A nanobody against an SMP-30/gluconolactonase/LRE-like protein

The nanobody covers a patch of beta strands and neighbouring loops on its target, an SMP-30/gluconolactonase/LRE-like domain protein from Aspergillaceae. All the structures here are predicted, and each effect comes from a computed assessment of the interface, with nothing measured.

Target: MRFNDGAVDSRGRLWAGAMNDPKVQSPVDEGVLFRLDPDLKLNRMVEELTIPNGIGWNDTNDTMYLTDSPTGRIFAFDFDESTGGISNRRVHFDIGEPKEPDGFAIDVEGCIWSAVYGGGKVIRISPDGKVIGEILLPTRNITCPAFVGTELFITTAKDDTNDDQFPESISHGGHLYKVDVGVRGQSRYEFRINQ

Starting nanobody: EVQLLESGGGLVQPGGSLRLSCAASGRTSSIKGMGWFRQAPGKGREFVATILFSSDSTYYGDSVKGRFTISRDNSKNTAYLQMNSLRAEDTAVYYCAALEINIVIKGRENIYDYWGQGTQVTVSS

This is the structural model for those sequences.
Amino acid sequence: MRFNDGAVDSRGRLWAGAMNDPKVQSPVDEGVLFRLDPDLKLNRMVEELTIPNGIGWNDTNDTMYLTDSPTGRIFAFDFDESTGGISNRRVHFDIGEPKEPDGFAIDVEGCIWSAVYGGGKVIRISPDGKVIGEILLPTRNITCPAFVGTELFITTAKDDTNDDQFPESISHGGHLYKVDVGVRGQSRYEFRINQ
Amino acid sequence: EVQLLESGGGLVQPGGSLRLSCAASGRTSSIKGMGWFRQAPGKGREFVATILFSSDSTYYGDSVKGRFTISRDNSKNTAYLQMNSLRAEDTAVYYCAALEINIVIKGRENIYDYWGQGTQVTVSS
């Protein structure tokens, strides 16, 4: 079992996606989103994912977002802040092409900034699921944005191929990029352990 | 060091069409995209459209989507705004703007590095 990076909700619960044995070529229905509560109870929250990735909440903490990268989709759930429960799974955004949304960060206007792995970009997605912005990078494998104030830091993975669309992808892959986007990111929460 | 010159404004009847042009001069190799904003009397600037040169991605303001089309010259020094089905509320000064970074955030003017002087469009019977 293998975990992606986690996210912490408003009540200090740690959420992390996991996949089973990486030797399985068709891991359909094997990905799971876990929640670790402050009492160290581990809960299985979403099952039958492929590769769970970006996760976050809106400012009012009544909606949770989750990327399942191979599906090309970011899902939304109703979120109960007091219990950490989720319900009403729905498609928030579908990229509609053979590119994968990856990690994301959320700004104070409720917009998702999602990496597009293989697409050479970060896209800004409104609360009603529409693309309202993008940042284009010279390398194709964009993995995760993160805010520091109004600056968006963007990680990339190495690439082994240049092509007409990305003629310099190899030389620019693996770099960390920074862009001032003029809107602040959400405040972040720390995982809490009850002692 | 980039200058933008708008042209093609004027008086047109409701339902008519106009095509605006924005020619860039100076250090044009640094430009990664171009767009249009407009300002009606007594109102703030409103986002109209942007095109990014590397991807040909286009973005439109909600009030003009489906009626206006942004395009560019293959040389990447000139942007065009085709305005169809014009209405009285389209009356405004139209400003060309240019980007040095491959970024667009719909509705945000502070990401644009260069601005033209504006051209008047008046839609009146």
């Amino acid at each position: 079992m293998r975990f992606n990076d986690g996210a912490v909700d408003s009540r200090g619960r740690l959420w992390a996606g996991a996949m089973n044995d990486p030797k399985v070529q068709s891991p359909v229905d094997e990905g799971v989103l876990f929640r670790l509560d402050p009492d160290l109870k581990l809960n299985r929250m979403v099952e039958e994912l492929t590769i769970p990735n970006g996760i976050g909440w809106n400012d009012t903490n009544d909606t949770m977002y989750l990327t399942d990268s191979p599906t090309g989709r970011i899902f939304a759930f109703d979120f109960d802040e007091s219990t950490g429960g989720i319900s009403n799974r729905r498609v928030h955004f579908d990229i509609g092409e053979p590119k994968e949304p990856d990690g994301f960060a959320i700004d104070v206007e409720g917009c998702i900034w999602s990496a597009v792995y293989g697409g050479g970009k970060v896209i800004r997605i409104s609360p009603d699921g529409k693309v309202i912005g993008e940042i284009l990078l010279p390398t194709r494998n964009i993995t995760c944005p993160a805010f520091v104030g109004t600056e968006l830091f963007i990680t990339t993975a190495k690439d082994d191929t240049n092509d007409d669309q990305f003629p310099e992808s190899i030389s620019h892959g693996g770099h960390l990029y920074k862009v001032d986007v003029g809107v602040r990111g959400q405040s972040r929460y720390e995982f809490r352990i009850n002692q | 060091e980039v200058q933008l010159l708008e042209s093609g404004g004027g008086l047109v009847q409701p339902g008519g069409s106009l095509r605006l042009s924005c020619a860039a001069s100076g250090r044009t190799s640094s430009i990664k995209g171009m767009g249009w904003f407009r300002q009606a009397p007594g109102k703030g600037r409103e986002f109209v459209a942007t095109i990014l040169f590397s991807s040909d991605s286009t973005y439109y303001g909600d009030s003009v989507k489906g009626r206006f089309t942004i395009s560019r010259d293959n040389s990447k020094n000139t942007a065009y705004l085709q305005m169809n089905s014009l209405r009285a509320e389209d009356t405004a000064v139209y400003y060309c703007a240019a980007l040095e970074i491959n970024i667009v955030i719909k509705g945000r003017e502070n990401i644009y590095d260069y601005w033209g002087q504006g051209t008047q469009v008046t839609v009146s019977s």

Numbering runs sequentially along each chain, without an antibody scheme. The binder's CDR3 pairs its backbone with the target strand from Ile132 to Leu136, while its Ile105 rests against the target's Trp113, Arg124 and Val181. CDR2 meets the same strand around Glu134. Each design is compared with the reference, the best so far, which is initially the starting nanobody.

When R108K is introduced in CDR3, the predicted complex is about as tight as before. The binder's Arg108 forms a salt bridge with target Glu109 and leans on Val183, though it also lies near the like-charged Arg124. Lysine keeps the charge, but this design has no reliable pose from which to read contacts. The reference stands.

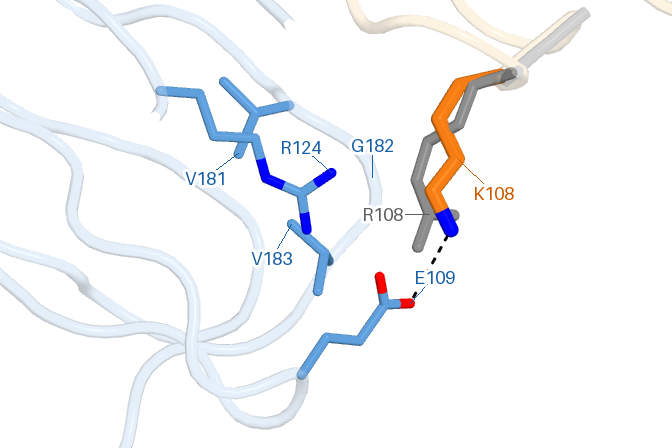
R108K near target Glu109, Arg124 and Val183, with the old side chain gray, the new one orange and target residues blue. The close-ups each come from a single predicted structure, whose polar contacts are dashed; the discussion ignores those that don't recur across predictions.

Predicted affinity after I101R/I103V, both in CDR3, stands above that of the reference. The binder's Ile101 has no consistent contact, whereas arginine just reaches target Val179 and Asp180, bringing a positive charge toward an acid. Valine at 103 lies against target Ile135, as the larger isoleucine does. Neither swap can be credited alone, and both are carried forward.

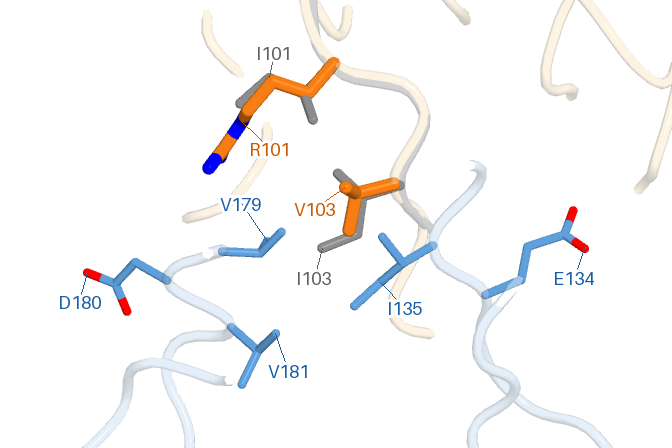
I101R/I103V with target Ile135, Val179 and Asp180.

The K106E variant, also in CDR3, is expected to bind more strongly than the reference. Lysine and glutamate both lie against target Ile132 and share a backbone hydrogen bond with it, so the contacts do not explain the gain. A negative charge may better suit a neighbourhood that includes the target's Lys130 and Arg124. Glu106 is kept.

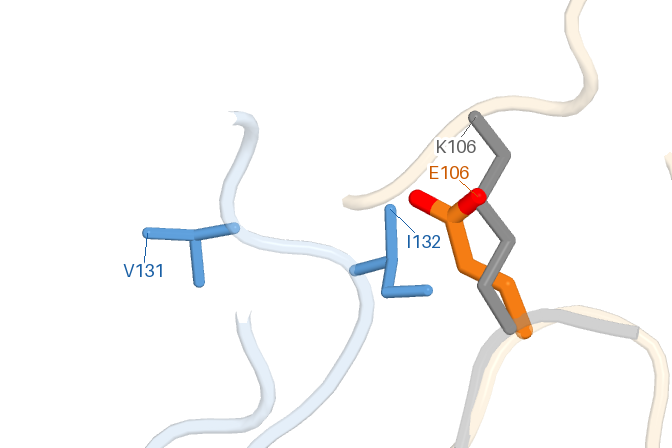
K106E beside target Val131 and Ile132.

Judged against the reference, L52W in CDR2 diminishes predicted binding. The binder's Leu52 touches target Glu134 and Leu136; tryptophan keeps only Leu136. Elsewhere, the binder's Tyr59 loses target Gly133, and its Asn102 gives up packing and backbone pairing with Leu136, forming a different hydrogen bond to that backbone. Binder Arg101 gains a salt bridge and a hydrogen bond to target Asp180. The indole is plausibly too bulky here, and Leu52 stays.

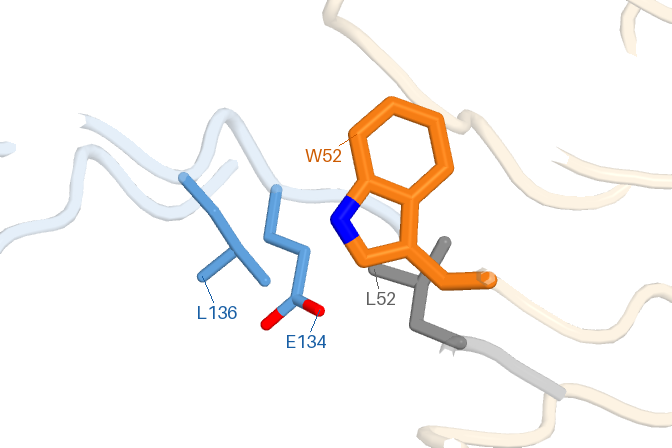
L52W beside target Glu134 and Leu136.

It seems from the prediction that V104L, placed in the reference's CDR3, is strongly unfavorable. The binder's Val104 makes a backbone hydrogen bond with target Glu134, in the middle of the paired strand. With leucine, no dependable pose emerges. The longer side chain may lack room in these surroundings, though there are no contacts to confirm it. The swap is dropped.

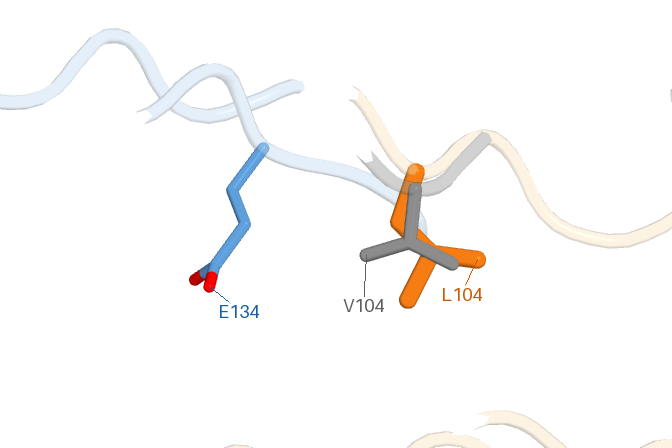
V104L opposite target Glu134.

When R108K is introduced into the present reference, the modelled complex is essentially no tighter or weaker. This time the contacts can be read: lysine keeps the salt bridge to target Glu109, stays near Arg124 and loses the contact with Val183. Positive charge seems to be enough here. The reference keeps its arginine.

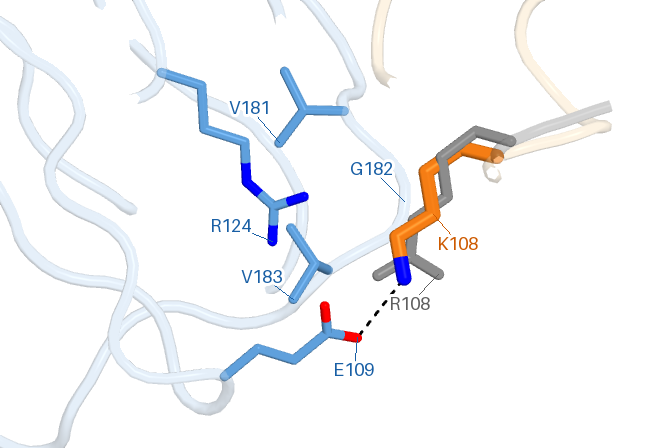
R108K with target Glu109, Arg124 and Val183.

Computed affinity after V104L/R108K falls far below that of the reference. The binder's Leu104 retains the backbone bond to target Glu134, and Lys108 bridges to Glu109 while moving clear of Arg124 and Val183. Binder Arg101 even gains a hydrogen bond to the target's Asp180 backbone, and Val103 a contact with Val179. These contacts do not account for the drop, but the two single swaps on this reference point to the leucine. Neither is kept.

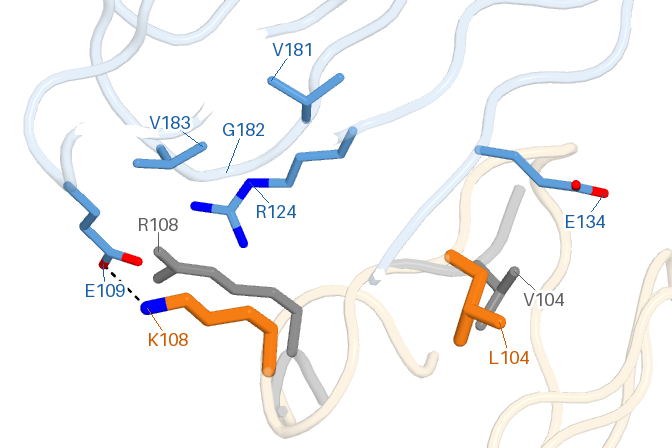
V104L/R108K with target Glu134, Glu109, Arg124 and Val183.

The Y59F variant, in CDR2, is predicted to bind about as strongly as the reference. The binder's Tyr59 lies along the target from Val131 to Glu134 and hydrogen bonds to Glu134. Phenylalanine loses that bond and the Val131 contact but still covers Ile132 to Glu134, suggesting that the hydroxyl is dispensable. Tyr59 remains.

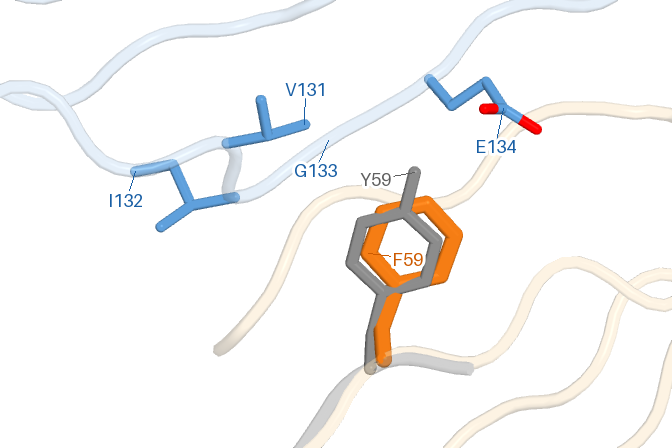
Y59F along target Val131 to Glu134.

Judged against the reference, S54T in CDR2 confers no real change in modelled binding. The binder's Ser54 only grazes target Leu136, while threonine, with its extra methyl, settles against it. The neighbouring Ser55 also picks up a hydrogen bond to target Glu134. These additions apparently count for little, and the swap is left out.

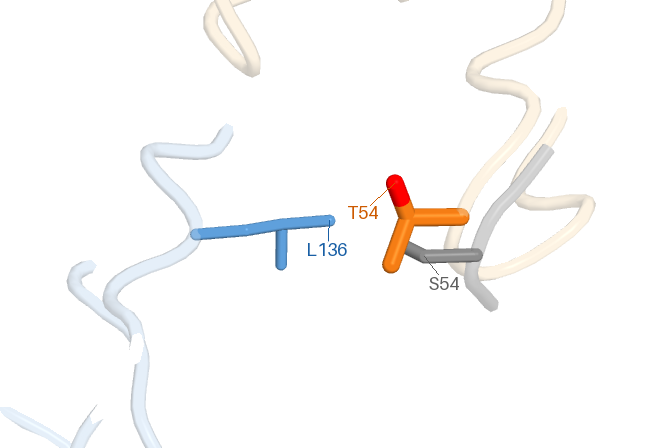
S54T beside target Leu136.

L52G, placed in the reference's CDR2, appears favorable to predicted binding. Glycine gives up the leucine's contacts with target Glu134 and Leu136. The binder's Asn102 also loses its packing and backbone pairing with Leu136, and Tyr59 its packing against Glu134. In exchange, binder Ser55 hydrogen bonds to Glu134, and Arg101 makes a salt bridge and a hydrogen bond with target Asp180. Tryptophan causes similar changes at Arg101 and Asn102 with the opposite outcome, so the likelier explanation is that less bulk lets the loops settle better. Gly52 joins the reference.

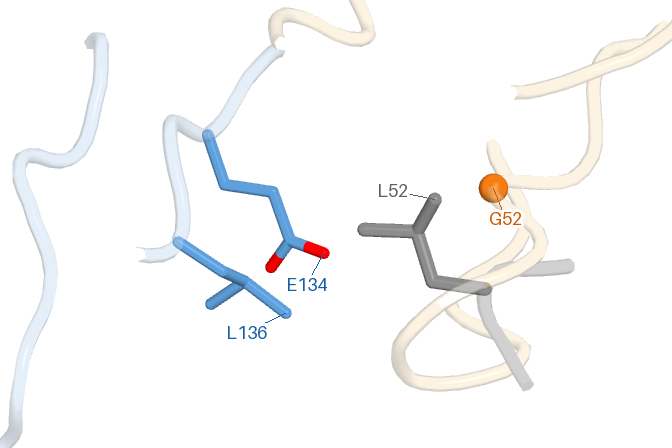
L52G beside target Glu134 and Leu136.

When V104L is introduced into this reference, the predicted complex is tighter. Leucine keeps valine's backbone bond to target Glu134, and the binder's Tyr59 regains its packing against that residue. The same swap is very costly alongside Leu52, and Gly52 is the only difference in background. Since binder positions 52 and 104 both lie near Glu134, a reasonable inference is that two leucines compete for space and glycine makes room. Leu104 is carried forward.

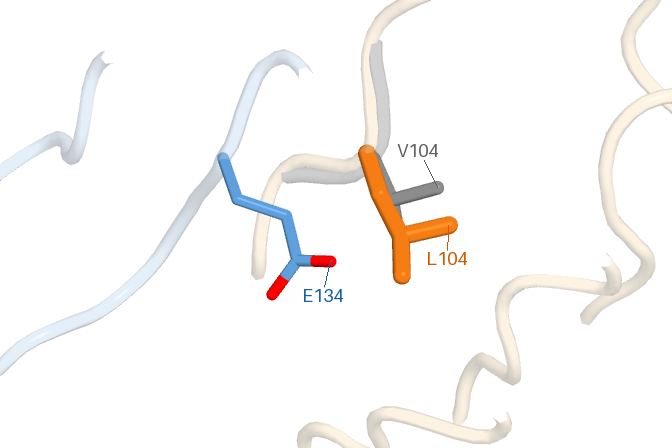
V104L next to target Glu134.

Expected affinity after R108K, now alongside Gly52 and Leu104, stands about level with that of the reference. Here the binder's Arg108 also hydrogen bonds to the backbone of target Gly182. Lysine loses this and the Val183 contact but holds the Glu109 salt bridge, still near Arg124, so charge again seems the main requirement. Arg108 stays.

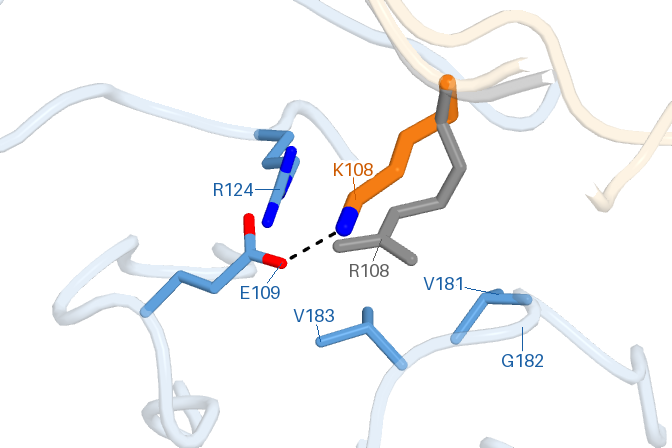
R108K with target Glu109, Arg124, Gly182 and Val183.

The L104E variant is predicted to bind far less strongly than the reference. Leucine pairs its backbone with target Glu134, whereas glutamate leaves the binder without a trustworthy pose. Placing an acid near Glu134, in a spot that suits a hydrophobic side chain, is probably costly. Leu104 is retained.

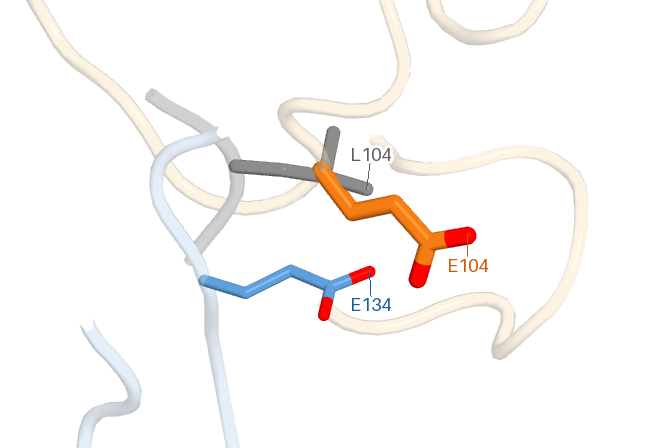
L104E opposite target Glu134.

Judged against the reference, Y59M weakens computed binding. Methionine still touches target Ile132 to Glu134 but loses tyrosine's Val131 contact and hydrogen bond to Glu134. The binder's Val103 also slips away from target Trp113 and Val181. Phenylalanine tolerates the same local losses in an earlier background, so the flat, rigid ring is probably what matters. Tyr59 is kept.

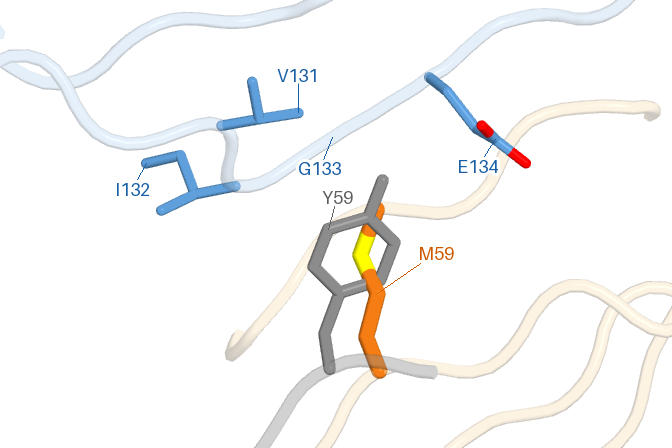
Y59M along target Val131 to Glu134.

It seems that F53W, placed in the reference's CDR2, is inconsequential for predicted binding. Neither ring makes a lasting contact with the target, which fits the lack of effect. The reference is unchanged.

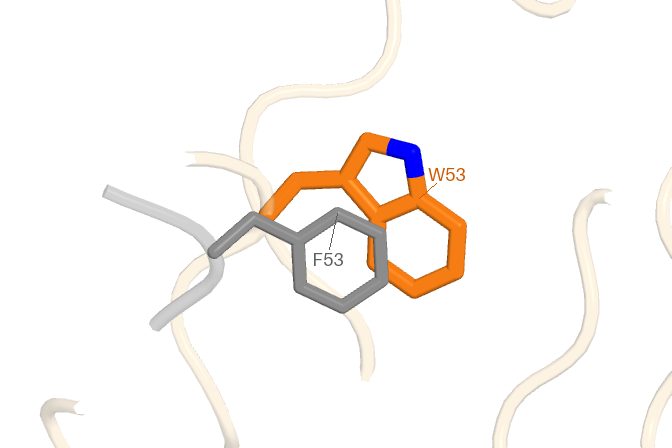
F53W, with no target residue close enough to be drawn.

The best design is therefore L52G/I101R/I103V/V104L/K106E. It is predicted to bind far better than the starting nanobody, with a confidently modelled interface.

Final nanobody: EVQLLESGGGLVQPGGSLRLSCAASGRTSSIKGMGWFRQAPGKGREFVATIGFSSDSTYYGDSVKGRFTISRDNSKNTAYLQMNSLRAEDTAVYYCAALERNVLIEGRENIYDYWGQGTQVTVSS

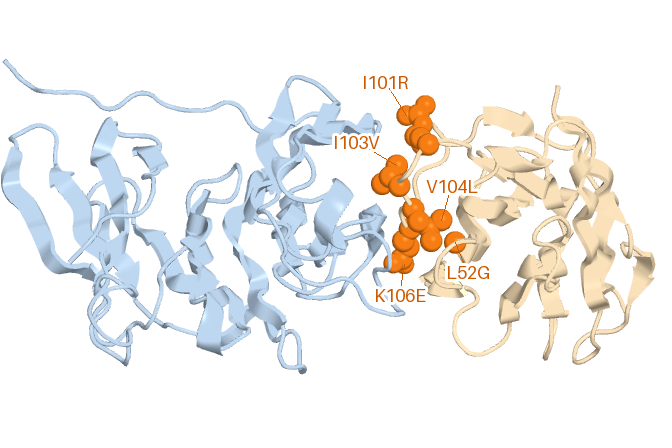
The final complex, with the target pale blue, the binder pale orange and side chains that differ from the start as orange spheres.

The predictions favor a binder whose CDR3 backbone pairs, at positions 104 and 106, with target Glu134 and Ile132. Hydrophobic side chains at binder positions 103 and 105 together cover the target's Trp113, Ile135, Val179 and Val181, although Ile105 is never varied. Glutamate is preferred over lysine at 106. Either arginine or lysine at 108 serves for target Glu109, and Arg101 pairs with target Asp180, though its benefit is seen only together with Val103.

In CDR2, the predictions favor an aromatic ring at 59, with Ser55 and Ser57 hydrogen bonding to target Glu134, while the swaps at 53 and 54 matter little. Glycine at 52 combined with leucine at 104 does best. The things to avoid are tryptophan at 52, leucine at both 52 and 104, an acid at 104, and a flexible methionine in place of the ring at 59.